An arginine has a charged tip and a greasy stem, and a partner can engage either. That choice recurs across this site on a CopG-family ribbon-helix-helix protein from Actinomycetota, where an arginine-rich loop lies near strands with both polar and nonpolar side chains. The binder is a nanobody, numbered sequentially rather than by an antibody scheme. All structures and outcomes here are model predictions, not measurements.

Target sequence: MATTRSRRGDRPPSQRRDVGLTVPRWVKAELLDAAAALDRSAGEWVLAAAEEYGRALHDALAEVEVRRRPRVDDATFTALELTPDERDALDDQAVACGLNRSAFVTSVSRLALGEELDAVVAPLVEPG

Starting binder: EVQLVESGGGLVQAGGSLRLSCVASGITISDYDLAWYRQPPGNERDWVATIVGSDTYYADSVKGRFTVSRDNAKNTLYLQMNSLEPEDTATYYCWDMDDNIWGQGTLVTVSS

Predicted structure:
Amino acid sequence: MATTRSRRGDRPPSQRRDVGLTVPRWVKAELLDAAAALDRSAGEWVLAAAEEYGRALHDALAEVEVRRRPRVDDATFTALELTPDERDALDDQAVACGLNRSAFVTSVSRLALGEELDAVVAPLVEPG
Amino acid sequence: EVQLVESGGGLVQAGGSLRLSCVASGITISDYDLAWYRQPPGNERDWVATIVGSDTYYADSVKGRFTVSRDNAKNTLYLQMNSLEPEDTATYYCWDMDDNIWGQGTLVTVSS
Repeated sequence: MATTRSRRGDRPPSQRRDVGLTVPRWVKAELLDAAAALDRSAGEWVLAAAEEYGRALHDALAEVEVRRRPRVDDATFTALELTPDERDALDDQAVACGLNRSAFVTSVSRLALGEELDAVVAPLVEPG
Repeated sequence: EVQLVESGGGLVQAGGSLRLSCVASGITISDYDLAWYRQPPGNERDWVATIVGSDTYYADSVKGRFTVSRDNAKNTLYLQMNSLEPEDTATYYCWDMDDNIWGQGTLVTVSS
């Protein structure tokens, strides 16, 4: 599939859609602040976090039993404005980690906010 | 397994009201983040409303007209739709955001 950020074949740029997920409230607050500091949307910021940290997260989870529904204290809703292709790519990364979208986005966001990999991974693992 | 079954759709005149239901099995809905989405004919699915704990969230196009709620005893999510407009015509889906599980949808047609 040909992919350019300004055009995807004949797709108009106005095809961004709200993509819903839940995250801990503090994560939402911190990622919104971080995105604003870089003059980026929350969606752009999350996509960058997934690109930077998605592989490390994947590798850390490859040898463990991953919770399908990790516990989330004080969850809140947020919507990211993403194209369908951006949404699908994000969801593909989540699936590759064994995670739903919300858990994947929470995890890469926590990494991008500076948390240690072990701390981010701990809540994702099934209790032994 | 998780199953979501929507109902309550139909044909309604503009300005009318409908109440959609989504009956869940395989999960306890009070523990899950659930949403309503809709797919207008020939278009992508669009987010409509979400309930997280006791908080509710709405797309701008439906704020003030639609209300999401749930009845934990019946394990059912509801969407009350008031002041319906022809642009609300769509197949409405209940979605388990955490498990990425969709119902089969219920068709709402709003005639002018």

Each variant mutates the baseline, the best binder so far.

## Positions 57 and 98

Does Y57E/D98S strengthen binding? No, predicted binding gets far weaker. In the baseline, CDR2's Tyr57 hydrogen-bonds to target Thr76 and rests on Phe77, while CDR3's Asp98 forms a salt bridge with target Arg69. The variant has no reliable pose, and neither mutation can be singled out.

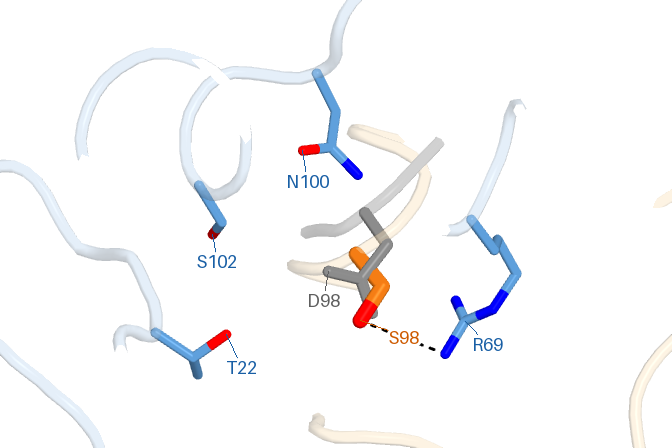
D98S near target Arg69 and Asn100, with the old side chain gray, the new one orange and target residues blue. The close-ups each come from a single predicted structure, whose polar contacts are dashed; the description keeps to bonds found in a majority of the models.

## Position 99

Might D99N bind more poorly? Yes, poorer binding is expected. Amide replaces carboxylate in CDR3, giving up a salt bridge to target Arg68. That may matter in this baseline, but the pose is too uncertain to tell.

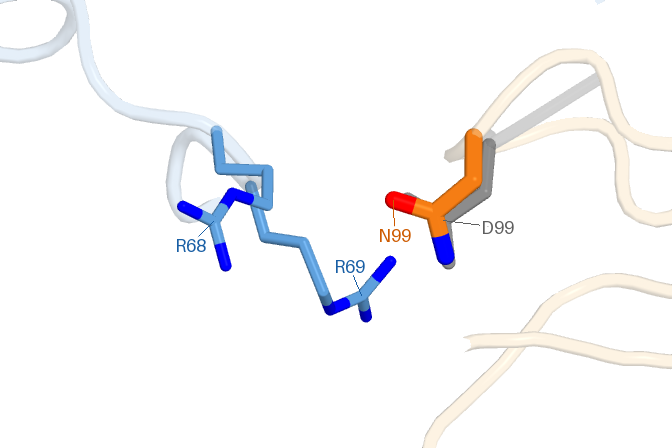
D99N near target Arg68 and Arg69.

## Positions 33 and 98

Does D33E/D98I help or hurt? It is predicted to help, and becomes the baseline. CDR1's longer Glu33 keeps the hydrogen bond and packing with target Thr22. Ile98 gives up the salt bridge but still lies against target Arg69 and keeps a backbone hydrogen bond to Asn100. Binder Met97 loses touch with target Gly20 and Phe77. Either mutation could supply the gain.

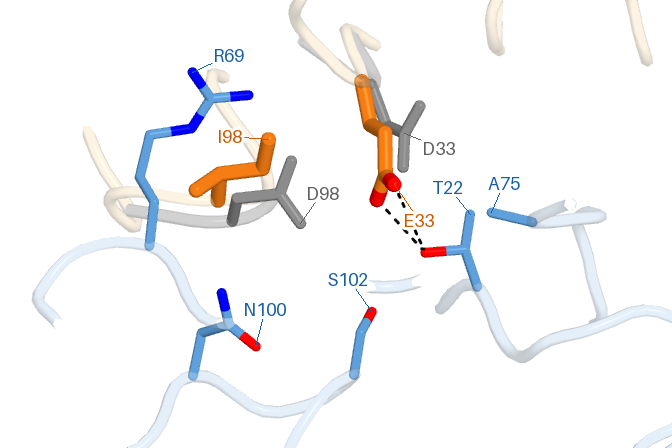
D33E/D98I near target Thr22, Arg69 and Asn100.

## Position 32

Does Y32D strengthen binding? Yes, greatly in the model, and it is carried forward. Tyr32 in CDR1 only leans on target Arg69, whereas Asp32 forms salt bridges with Arg69 and Arg71. Matching the loop's charge apparently outweighs losing the links from binder Asp55 to target Arg25 and from binder Tyr57 to target Thr76.

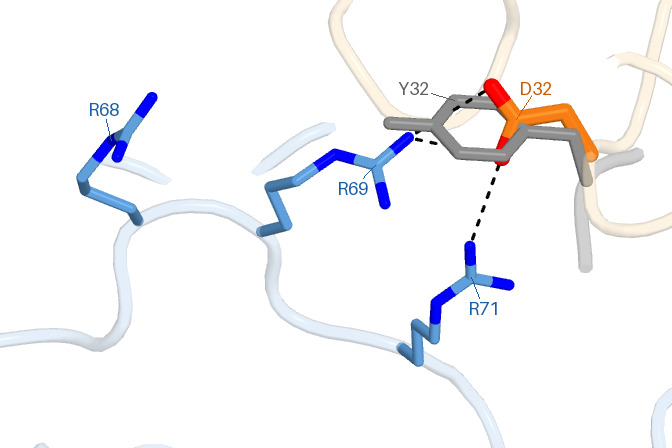
Y32D near target Arg68, Arg69 and Arg71.

## Position 95

Might W95Q bind more poorly? No, it should bind better, and it joins the baseline. Trp95 in CDR3 presses against target Arg101, while the smaller, polar Gln95 makes no lasting contact. The contacts do not explain the gain.

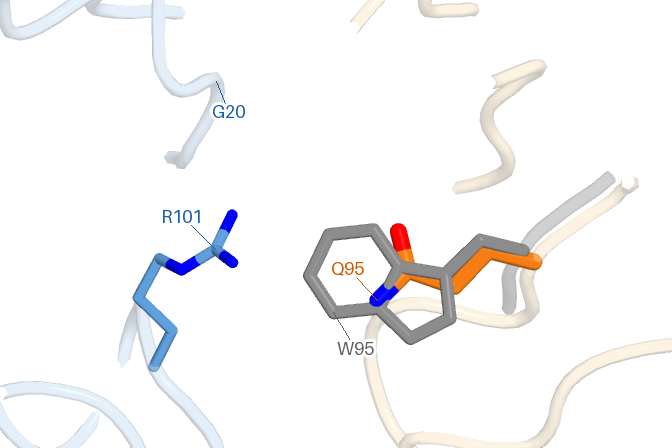
W95Q near target Gly20 and Arg101.

## Positions 57 and 99

Does Y57H/D99S help or hurt? It helps in the model, and both mutations stay. His57, a smaller ring, still rests on target Phe77. Asp99, by now paired with target Arg69, gives way to a serine that hydrogen-bonds there. Charge at 99 thus seems dispensable here, though the credit cannot be divided.

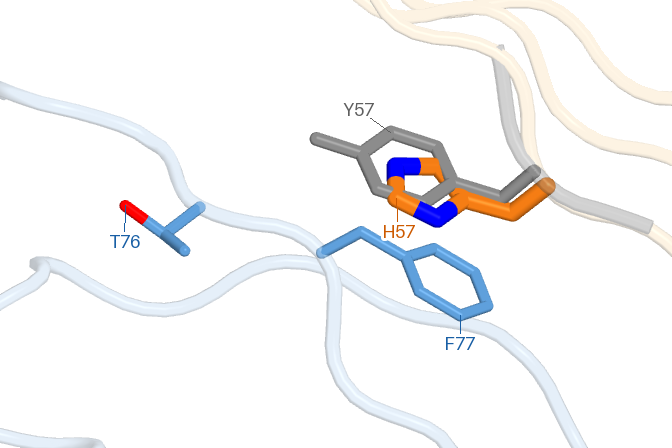
Y57H near target Thr76 and Phe77.

## Position 27

Does I27D strengthen binding? No, predicted binding stays about the same, so Ile27 remains. This CDR1 residue only grazes target Arg69. Asp27 gains a salt bridge to target Arg68, but binder Asp96 and Ser99 lose their bonds to Arg69, perhaps cancelling the benefit.

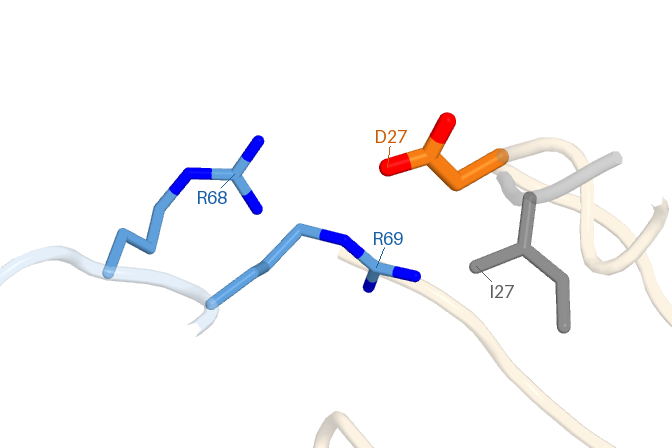
I27D near target Arg68 and Arg69.

## Position 57

Might H57L bind more poorly? Yes, far poorer binding is expected. Branched leucine replaces the flat ring lying on target Phe77, and no dependable pose emerges. Being nonpolar is apparently not enough here.

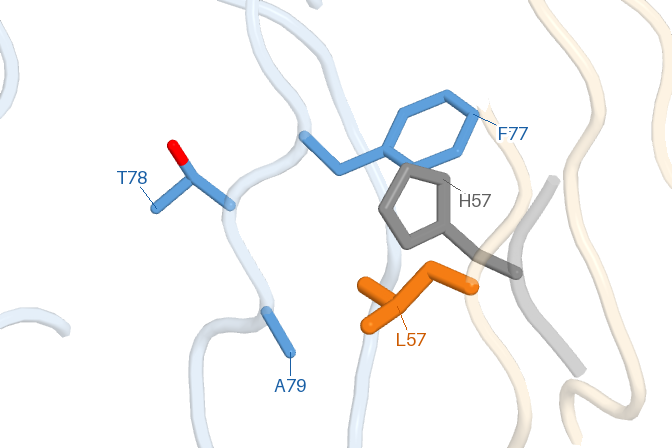
H57L near target Phe77, Thr78 and Ala79.

## Position 57 again

Does H57E help or hurt? It is predicted to hurt. Glu57 still touches target Phe77, but a flexible acid probably suits that aromatic surface less well than histidine's ring.

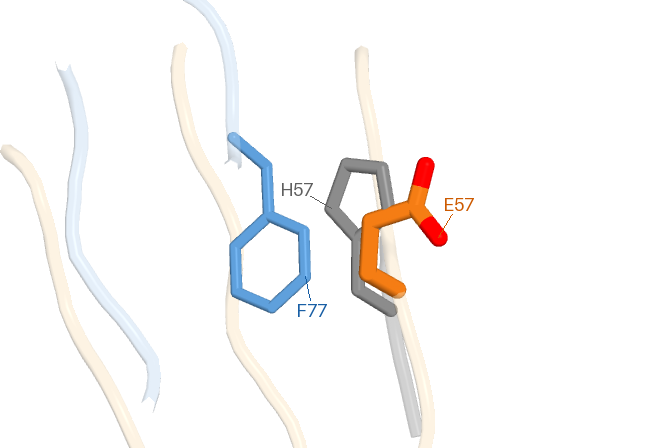
H57E beside target Phe77.

## Positions 31 and 96

Does D31A/D96N strengthen binding? No, modelled binding gets weaker. In CDR1, Ala31 keeps the backbone hydrogen bond to target Arg71. In CDR3, neutral Asn96 loses the salt bridge to target Arg69, and binder Ser99 lets go of that arginine too. This points toward position 96 without isolating it.

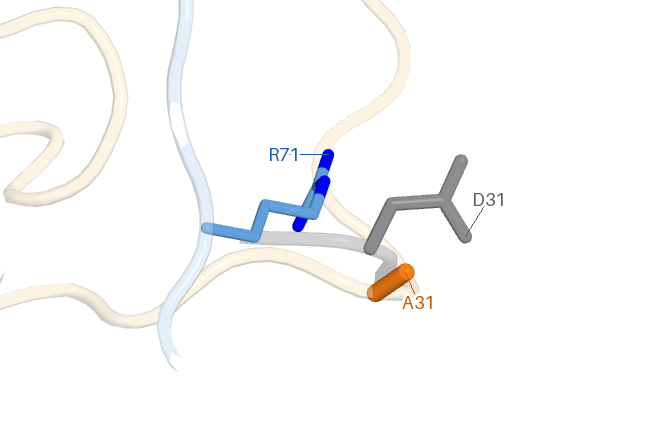
D31A beside target Arg71.

## Position 98

Might I98M bind more poorly? Yes, poorer binding is expected. Ile98 lies against target Arg69 and Arg71. Met98 retains Arg71 and the backbone bond to target Asn100 but leaves Arg69, as does binder Asp96. An unbranched chain may brace Arg69 less well.

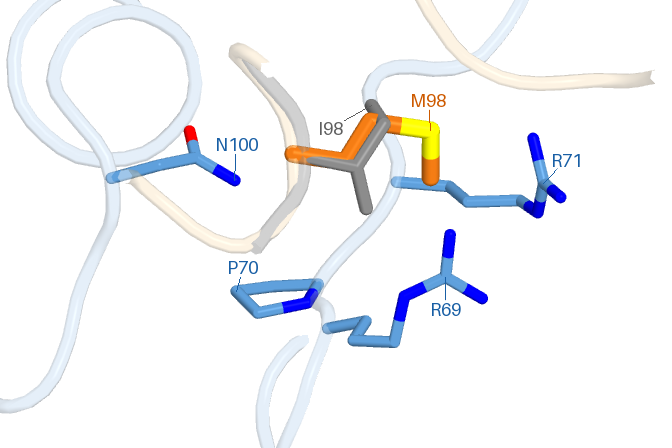
I98M near target Arg69, Arg71 and Asn100.

## Positions 32 and 99

Does D32A/S99D help or hurt? It hurts badly in the model. Ala32 cannot form the salt bridges to target Arg69 and Arg71. Asp99 pairs with Arg69, but binder Asp96 stops doing so. The mutations are not separated, yet an acid at 99 appears no substitute for one at 32.

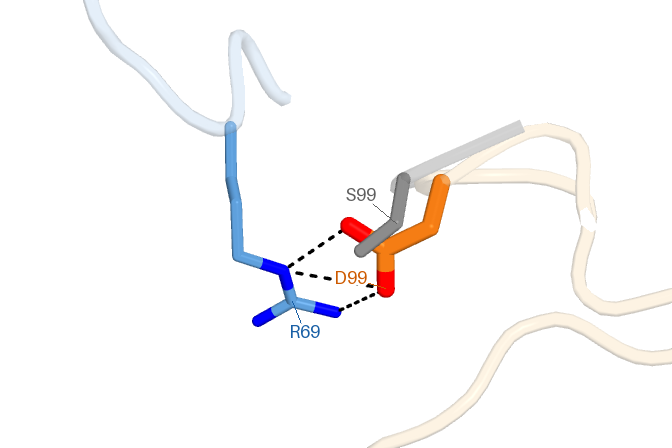
S99D beside target Arg69.

## Position 97

Does M97R strengthen binding? No, predicted binding gets far weaker. Met97 in CDR3 nestles against target Leu21, and the arginine variant has no trustworthy pose. Positive charge plausibly suits neither that nonpolar contact nor the arginine-rich surroundings.

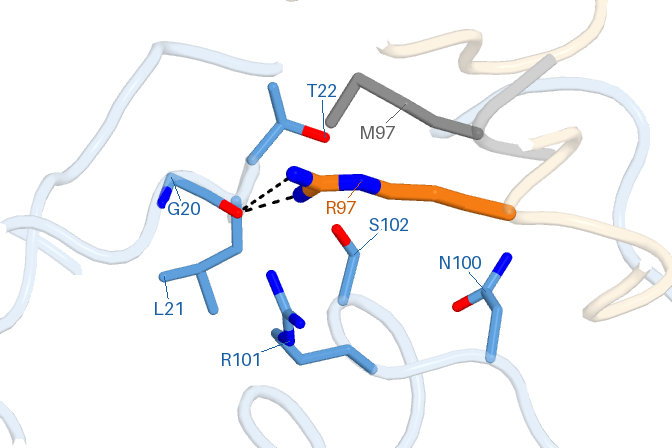
M97R near target Leu21, Asn100 and Arg101.

## Position 96

Might D96W bind more poorly? Yes, much poorer binding is expected. Trp96 forfeits the salt bridge to target Arg69 and finds no stable partner. The pose shifts, and binder Asp31, Asp32 and Ile98 all lose target Arg71. Added bulk probably compounds the loss of charge.

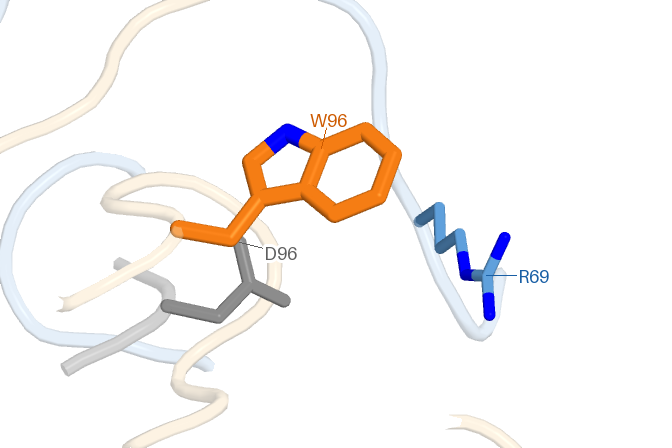
D96W beside target Arg69.

## Positions 33 and 98 again

Does E33Q/I98T help or hurt? It is predicted to hurt greatly. Gln33 preserves the contacts with target Thr22, while polar Thr98 keeps target Arg69 and Asn100 but loses Arg71. Binder Glu44 gains a salt bridge to target Arg11. Lost charge at 33, lost packing at 98 or both could be responsible.

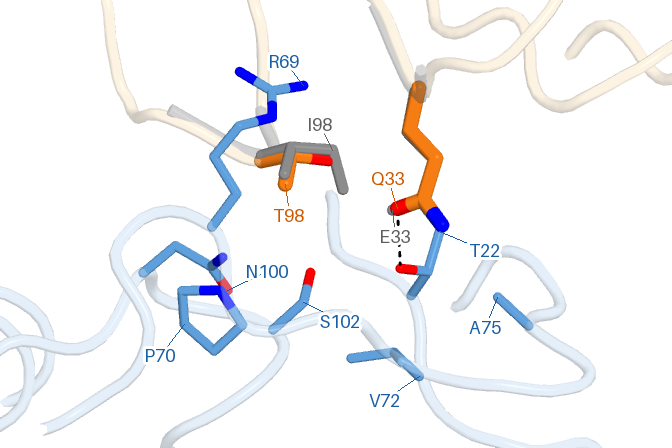
E33Q/I98T near target Thr22, Arg69 and Asn100.

## Position 98 again

Does I98V strengthen binding? No, computed binding stays about the same, and Ile98 is kept. Valine preserves the contacts with target Arg69, Arg71 and Asn100, although binder Glu33 loses its hydrogen bond to target Thr22. A compact, branched hydrocarbon seems sufficient.

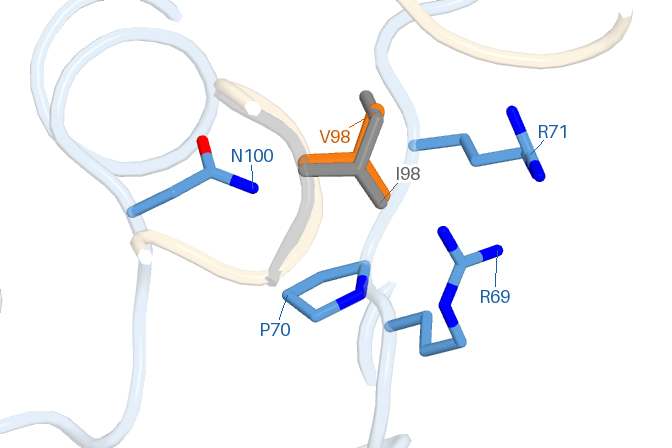
I98V near target Arg69, Arg71 and Asn100.

## Positions 57 and 98 again

Might H57I/I98Y bind more poorly? Yes, far poorer binding is expected. The ring on target Phe77 goes, and a bulky one replaces the isoleucine against target Arg69 and Arg71. With no credible pose, either mutation could be the cause.

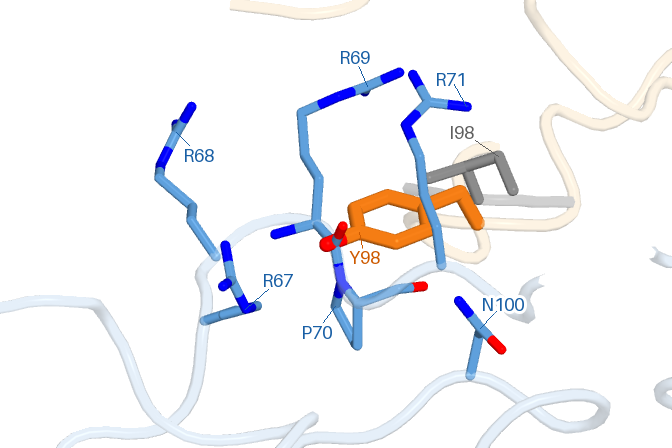
I98Y overlaid on the baseline pose, near target Arg69, Arg71 and Asn100.

## Positions 98 and 99

Does I98P/S99V help or hurt? It hurts badly in the model. Pro98, lacking a backbone NH, loses the hydrogen bond to target Asn100 and only brushes the target. Val99 has no hydroxyl for target Arg69. Binder Asp31 and Asp32 also lose Arg71, and Asp96 loses Arg69, suggesting that the pair unsettles the whole hold on this loop.

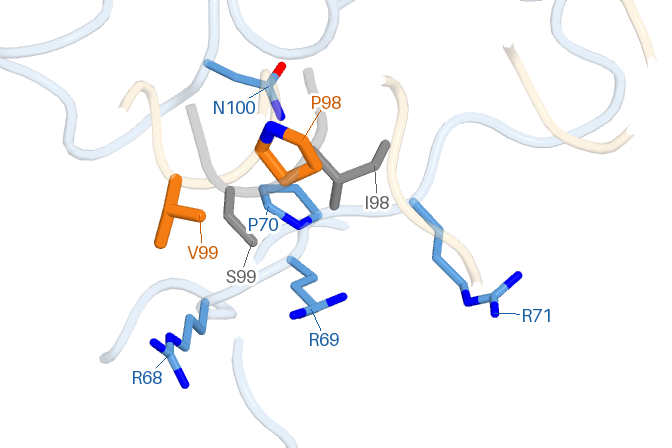
I98P/S99V near target Arg68, Arg69, Arg71 and Asn100.

## Positions 32 and 33

Does D32W/E33D strengthen binding? No, predicted binding gets far weaker. Trp32 merely leans on target Arg69, with no salt bridge to it or Arg71. The shorter Asp33 still hydrogen-bonds to target Thr22 but no longer packs there, and the pose moves. The result fits a preference for acid at 32, though both mutations may contribute.

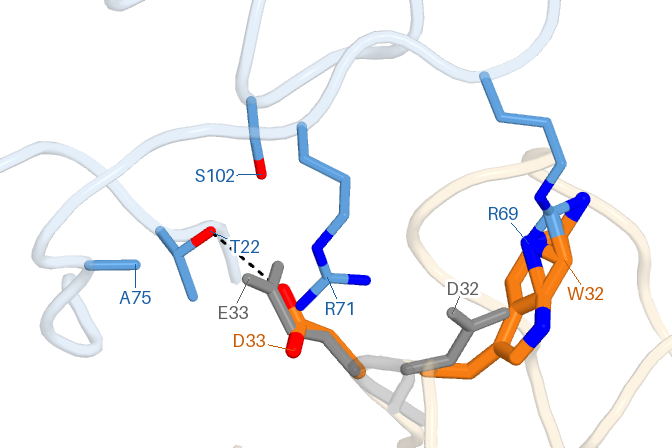
D32W/E33D near target Thr22, Arg69 and Arg71.

## What the predictions favor

The best design is Y32D/D33E/Y57H/W95Q/D98I/D99S, with a confidently modelled interface and far better predicted binding than the start.

Final binder: EVQLVESGGGLVQAGGSLRLSCVASGITISDDELAWYRQPPGNERDWVATIVGSDTHYADSVKGRFTVSRDNAKNTLYLQMNSLEPEDTATYYCQDMISNIWGQGTLVTVSS

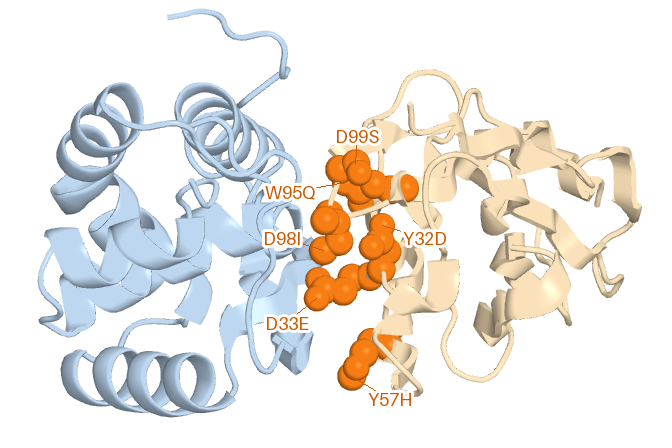
The final complex, with the target pale blue, the binder pale orange and side chains that differ from the start as orange spheres.

The predictions favor meeting target Arg69 and Arg71 with both charge and nonpolar packing. That means aspartate at binder positions 32 and 96, and isoleucine or valine at 98, whose backbone bonds to target Asn100. Serine suits 99, though it is never tested alone, and an extra acid at 27 brings no net gain.

Along the strands, they favor a flat ring such as histidine at 57 against target Phe77, methionine at 97 against Leu21, and, less certainly, glutamate at 33 against Thr22. Glutamine is preferred to tryptophan at 95. Binder Trp47 on target Phe77 and binder Asp46 paired with target Arg17 also support the interface, but are untested.

They argue against removing the acids at 32 or 96, leucine or glutamate at 57, arginine at 97 and methionine at 98. Tyrosine, threonine and proline at 98 are also suspect, though each appears only alongside another mutation.